# Fitting a helical minibinder to an effector-binding domain from Oceanotoga teriensis

A phenylalanine stands out on one helix of this target, the effector-binding domain-containing protein from Oceanotoga teriensis. Its ring lies in a hydrophobic patch, with lysines nearby and a polar loop just beyond. The binder was a helical miniprotein of 93 residues. All structures and binding effects described here were computed, and none was measured.

Target sequence: MNESITIENVEPLKVASINYEGILKGANKFFPKIFKSIKGQNNGAPFFNYYFFDKNNQMAKIELCVPTNEIPNNNSIESKTIKGGLFLCKTHKGSYSNLQKSYEELTIYAEEHNLKLSTPWREIFVKGPGLFLKGNEDNYITLIQIPILEE

Starting binder: GFSDEDLQELYNYLGMLEVIVDLHKRFVGDDESEEDRKERRETIREFLELILEDAGGQMSEEMRDVIREYLKDEDNDDYEEFFEELREALKRQ

That phenylalanine is target F35, and the starting binder approached it with N12, Y13 and M16 from helix 1 and F47 from helix 2. Helix 1 ran from the target's G40–N42 loop, past F31 and P46, to Y96 and Y140. Helix 2 faced the target helix carrying K25, K29 and P32, while helix 4 reached target F132. Each variant was made from the best design so far, called the template, and compared with it.

## 1. H24->K and E39->K

Together, H24->K and E39->K were predicted to weaken binding greatly. Binder position 24, in helix 1, only grazed target N28 as either residue. Binder E39 in helix 2, however, had formed a salt bridge with target K29, and its replacement found no steady partner. Binder N12 also lost touch with target F35. Reversing a charge beside a lysine-rich helix seems the likelier cause, although the changes were not separated. Neither was kept.

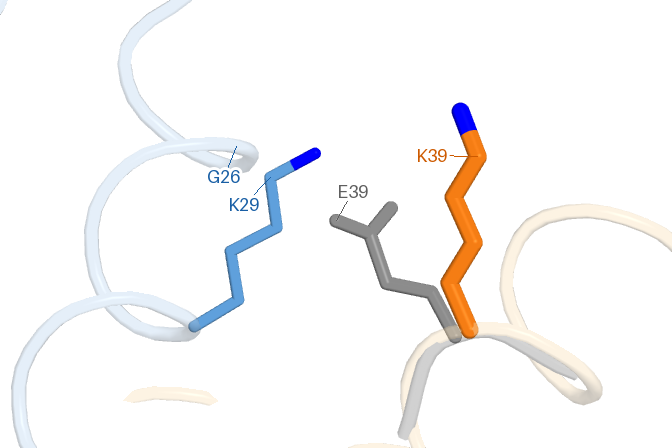
Binder E39->K with target G26 and K29, showing the old side chain in gray, the new one in orange and target residues in blue. Dashes in these pictures mark polar contacts in a single prediction; only those that persist from model to model count as bonds in the text.

## 2. K25->S

K25->S left predicted binding essentially unchanged. This binder position in helix 1 made no lasting contact with the target as lysine or serine, so shortening it and removing its charge presumably gave up little. The template kept its lysine.

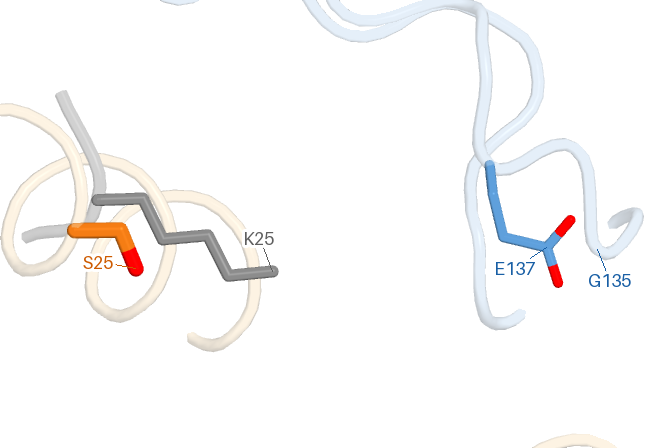
Binder K25->S with target G135 and E137.

## 3. L14->R and R87->K

A large loss of predicted binding followed L14->R and R87->K. In binder helix 1, R14 settled against target L131, which the leucine had only brushed. In helix 4, K87 kept little of the arginine's contact with target F132; lysine lacks the flat guanidinium group that can lie along an aromatic ring.

The binder also shifted, bringing its K25 and R26 against target Y140 while its N12 lost target F35 and the hydrogen bond to N42. The cost may therefore have been paid far from either change, and could not be assigned to one of them. Both were dropped.

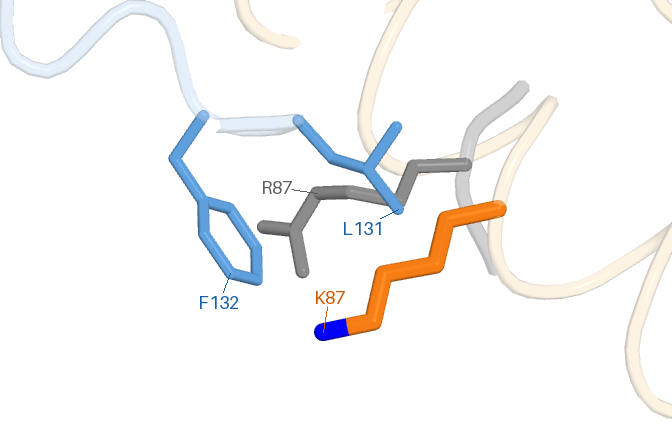
Binder R87->K with target L131 and F132, the old binder superimposed on the new pose.

## 4. F27->E

With F27->E, predicted binding stayed about where it was. The binder's phenylalanine, in helix 1, had rested against target L24, K25, F48 and Y96. Glutamate kept L24 and K25 but lost both aromatic partners. An acid beside target K25 may have offered some compensation, though no salt bridge appeared, and the contacts did not fully explain the tolerance. The template retained F27.

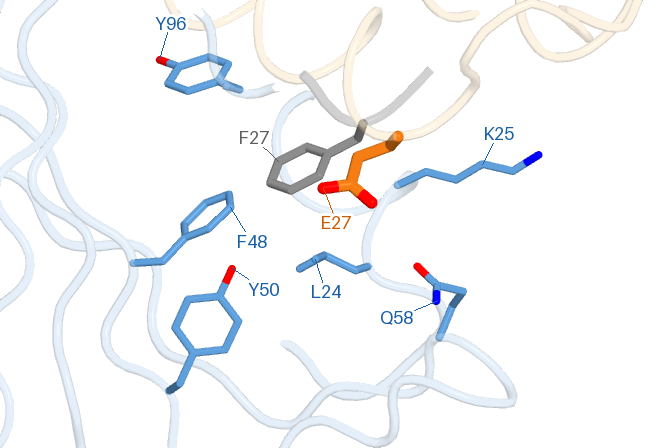
Binder F27->E with target L24, K25, F48, Y50, Q58 and Y96.

## 5. N12->L

N12->L was predicted to weaken binding. The asparagine in binder helix 1 had hydrogen-bonded to target N42 and the backbone of G40, besides touching F35. Leucine, similar in size but unable to form side-chain hydrogen bonds, merely leaned on target Q41. Further along, binder Y13, M16 and L23 lost target F35, F31 and F48, respectively. This suggested that the polar attachment to the loop helped seat the rest of the helix. The asparagine stayed.

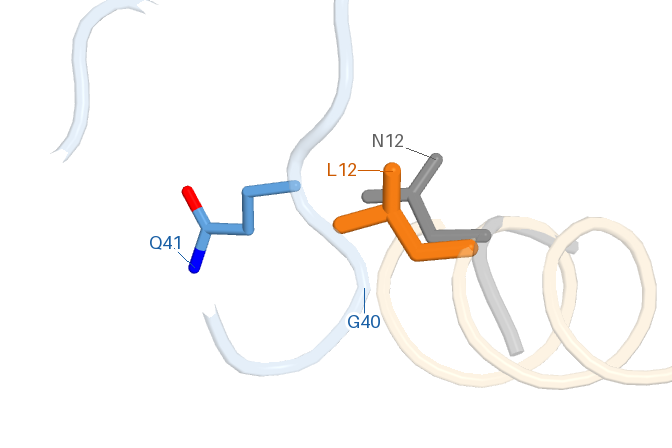
Binder N12->L with target G40 and Q41, the old binder overlaid on the new pose.

## 6. F47->Q

F47->Q was predicted to strengthen binding. The phenylalanine in binder helix 2 had lain against target P32 and F35, whereas glutamine scarcely reached either. The only new contact was between binder R87 and target K134, so the contacts offered no clear explanation. Perhaps a slimmer, more flexible side chain let the neighboring helices settle more comfortably. This variant became the template.

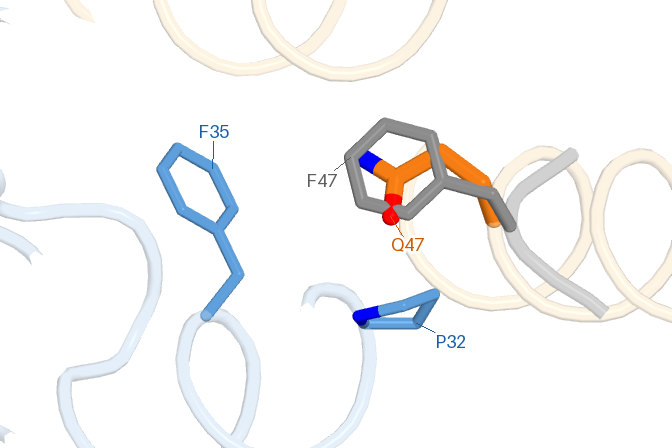
Binder F47->Q with target P32 and F35.

## 7. M16->W

Predicted binding fell sharply with M16->W. Methionine in binder helix 1 had fitted among target F31, F35 and P46. Tryptophan gave up F31, reached N42 and V66, and hydrogen-bonded to the G40 backbone. Despite that wider reach, binder I20 lost its backbone hydrogen bond to target N28, L23 lost N28 too, and E46 left target P32. The rigid indole probably acted as a wedge, making local contacts at the expense of the fit elsewhere. It was not carried forward.

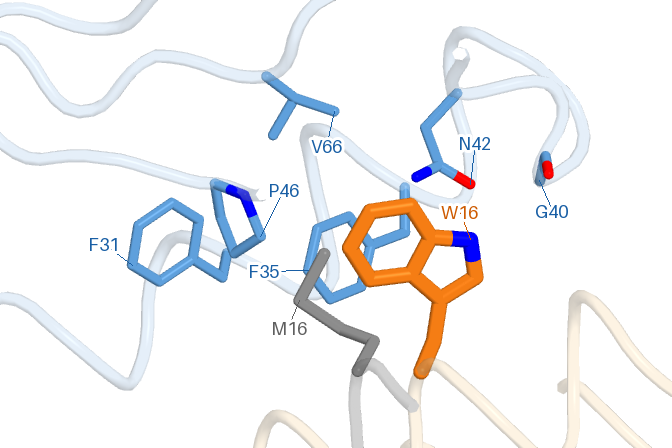
Binder M16->W with target F31, F35, G40, N42, P46 and V66.

## 8. E9->R and M16->G

The pairing of E9->R and M16->G strengthened predicted binding. Early in binder helix 1, E9 had hydrogen-bonded to target Q41. Arginine instead lay along Q41 and bonded to the backbone of K39, as suits a long donor side chain facing a loop's carbonyls. Binder G16 surrendered the methionine's hydrophobic contacts and hardly touched target F35. Meanwhile, binder Q47 moved onto F35 and R87 left target K134.

The new hydrogen bond, the extra room around target F35, or both could have helped; neither change was tested alone. Both joined Q47 in the template.

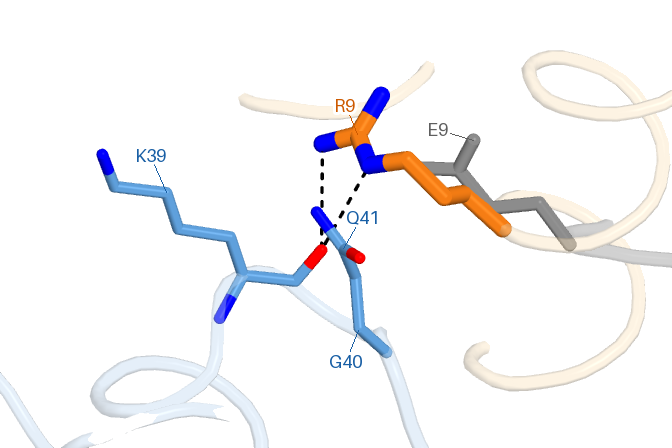
Binder E9->R with target K39, G40 and Q41.

## 9. Y13->H and D36->E

Combining Y13->H with D36->E was predicted to weaken binding substantially. The tyrosine in binder helix 1 had spanned target F35, K39 and G40, hydrogen-bonding to the G40 backbone. The shorter histidine left F35 and bonded to Q41 and the K39 backbone instead. The pose moved: binder R9 and N12 lost their hydrogen bonds to the loop's backbone, N12 turned to target Q41, and E18 bonded to the backbone of target F132.

In binder helix 2, E36 preserved the aspartate's charge but not its salt bridge to target K25. Either change could have contributed, and the template stood.

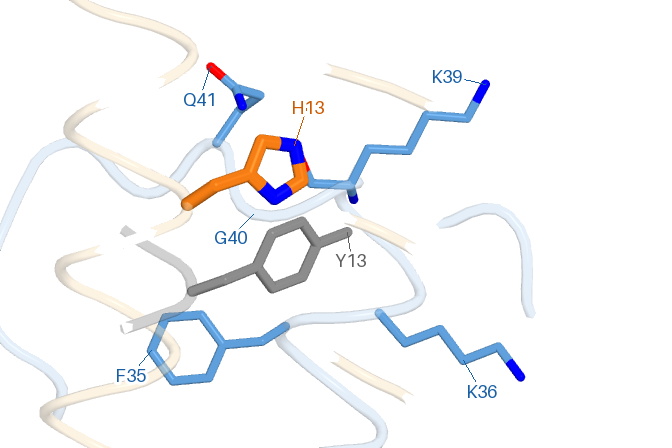
Binder Y13->H with target F35, K36, K39, G40 and Q41.

## 10. Y13->H

On its own, Y13->H also brought a large drop in predicted binding. The histidine again traded target F35 and G40 for Q41 and the K39 backbone, the pose shifted, and binder R9 and N12 lost the same hydrogen bonds. This change was thus sufficient for a severe loss without D36->E. Tyrosine's ability to reach both the hydrophobic patch and the loop probably held helix 1 in register, and it remained in the template.

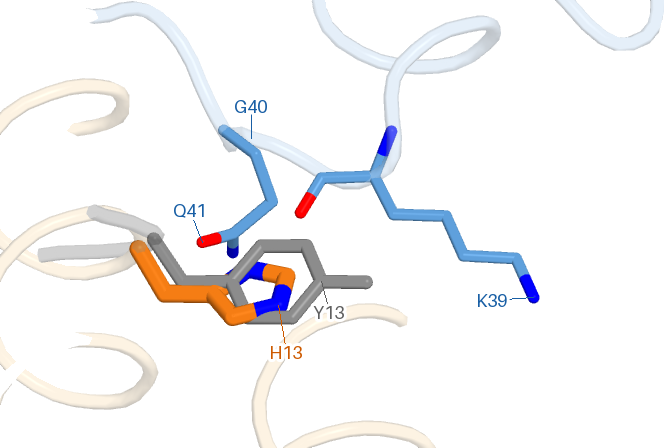
Binder Y13->H with target K39, G40 and Q41, the old binder aligned to the new pose.

## 11. N12->H

N12->H was predicted to weaken binding severely. In the template, this binder asparagine hydrogen-bonded to the backbone of target G40 and N42. With histidine, the binder could not be placed reliably, so no new contacts could be read. Taken with the leucine variant, this suggested that the loop needed the amide's particular shape and bonding geometry, which another polar group did not supply. The change was discarded.

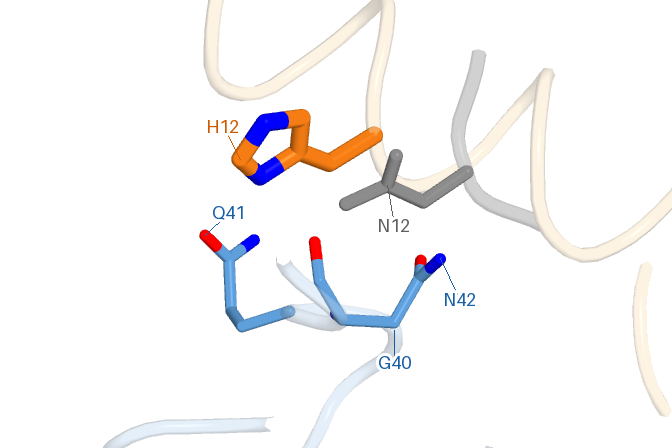
Binder N12->H with target G40, Q41 and N42.

## 12. D54->E

D54->E made no appreciable difference to predicted binding. Neither acid at this position in binder helix 2 engaged the target steadily, so the extra methylene had little to affect. The template kept D54.

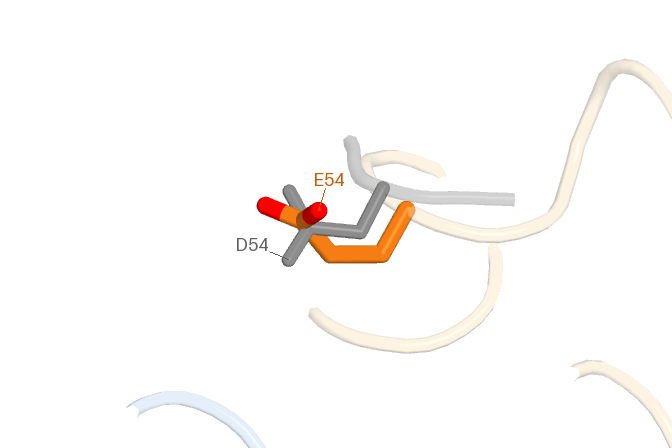
Binder D54->E, with no target residue near enough to be drawn.

## 13. Y13->H and V19->L

Y13->H with V19->L left predicted binding much weaker. This time binder H13 retained only a glancing contact with target K36. In the middle of helix 1, binder L19 kept the valine's contact with target P46 but exchanged K127 for F31. Binder R9 came off the loop, and Q47 lost target F35. Because the histidine was already so costly alone, the variant showed only that leucine did not rescue it. Neither change was retained.

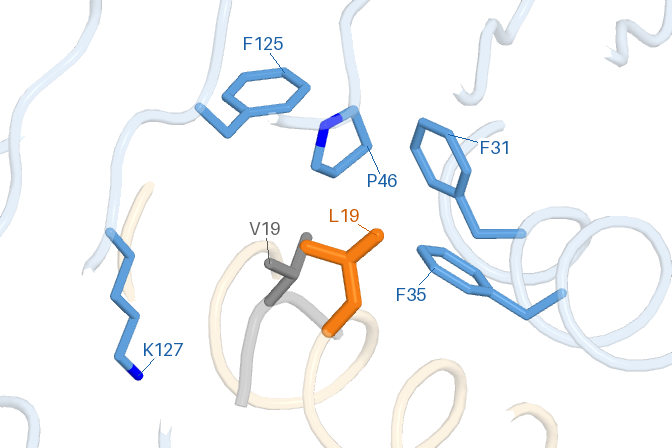
Binder V19->L with target F31, F35, P46, F125 and K127.

## 14. I20->F

Predicted binding held roughly level after I20->F. Both residues in binder helix 1 touched target P32 and hydrogen-bonded through their backbone to N28, but the ring left F31 for N28 and K29. The pose adjusted, with binder R9 leaving the loop and N12 losing its bond to the target N42 backbone. In return, N12 bonded to the backbone of target I38, and binder Q8 met G40 and Q41. These exchanges apparently balanced out, and the template kept I20.

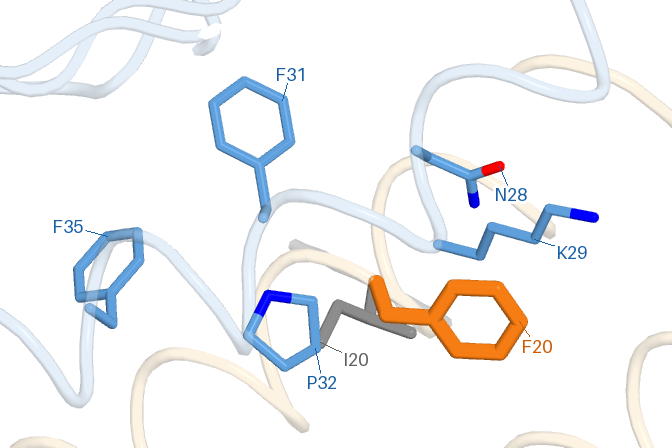
Binder I20->F with target N28, K29, F31, P32 and F35.

## 15. D22->A and E46->D

D22->A and E46->D together weakened predicted binding. Binder D22 in helix 1 had formed a salt bridge with target K127 and rested against Y140. Alanine lost both, touching F125 and P129 instead. In helix 2, binder D46 still met target P32, although Q47 slipped off F35. New contacts from binder E18, V21 and K25 to target G130, P129 and Y96, respectively, did not make up the difference. The missing salt bridge was a plausible cause, but was not isolated. Both changes were set aside.

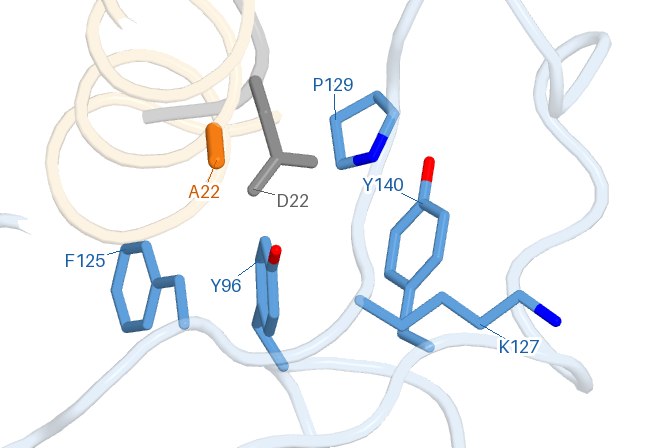
Binder D22->A with target Y96, F125, K127, P129 and Y140.

## The final design

The best design was variant 8, carrying E9->R, M16->G and F47->Q. It was predicted to bind far more strongly than the start, with a confidently modelled interface.

Final binder: GFSDEDLQRLYNYLGGLEVIVDLHKRFVGDDESEEDRKERRETIREQLELILEDAGGQMSEEMRDVIREYLKDEDNDDYEEFFEELREALKRQ

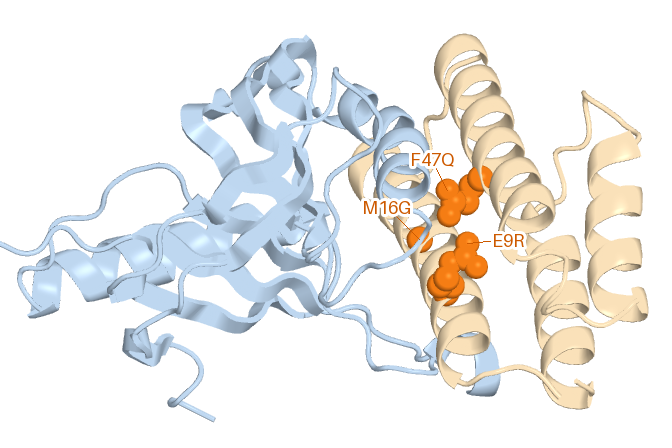
The final complex, with the target in pale blue, the binder in pale orange and the side chains that differ from the start as orange spheres.

## What this target wants from a binder

The predictions most clearly favored a precise fit between binder helix 1 and the target's K39–N42 loop. That meant asparagine at binder position 12, to bond with the loop's backbone, and tyrosine at 13, to bridge the loop and target F35. Leucine at 12 and histidine at either position are best avoided. Arginine at 9 suited the loop too, although its benefit was seen only alongside G16.

Around target F35, the predictions favored less bulk: glutamine over phenylalanine at binder position 47, and glycine at 16 when paired with R9. Tryptophan at 16 was costly despite its added contacts. Nearby, binder V19, I20 and L23 supplied hydrophobic contact with target P46, F31 and F125, with phenylalanine tolerated at 20 and even glutamate at 27.

Binder acids D22, D36 and E39 paired with target K127, K25 and K29, respectively. Keeping them is the cautious reading, since each was changed only in combination. The same caution applies to binder L14 and R87, near the target F132 that helix 4 covered with F83, L86 and L90. Binder positions 25 and 54 lacked steady contacts in the templates, and the changes tried there offered no predicted gain.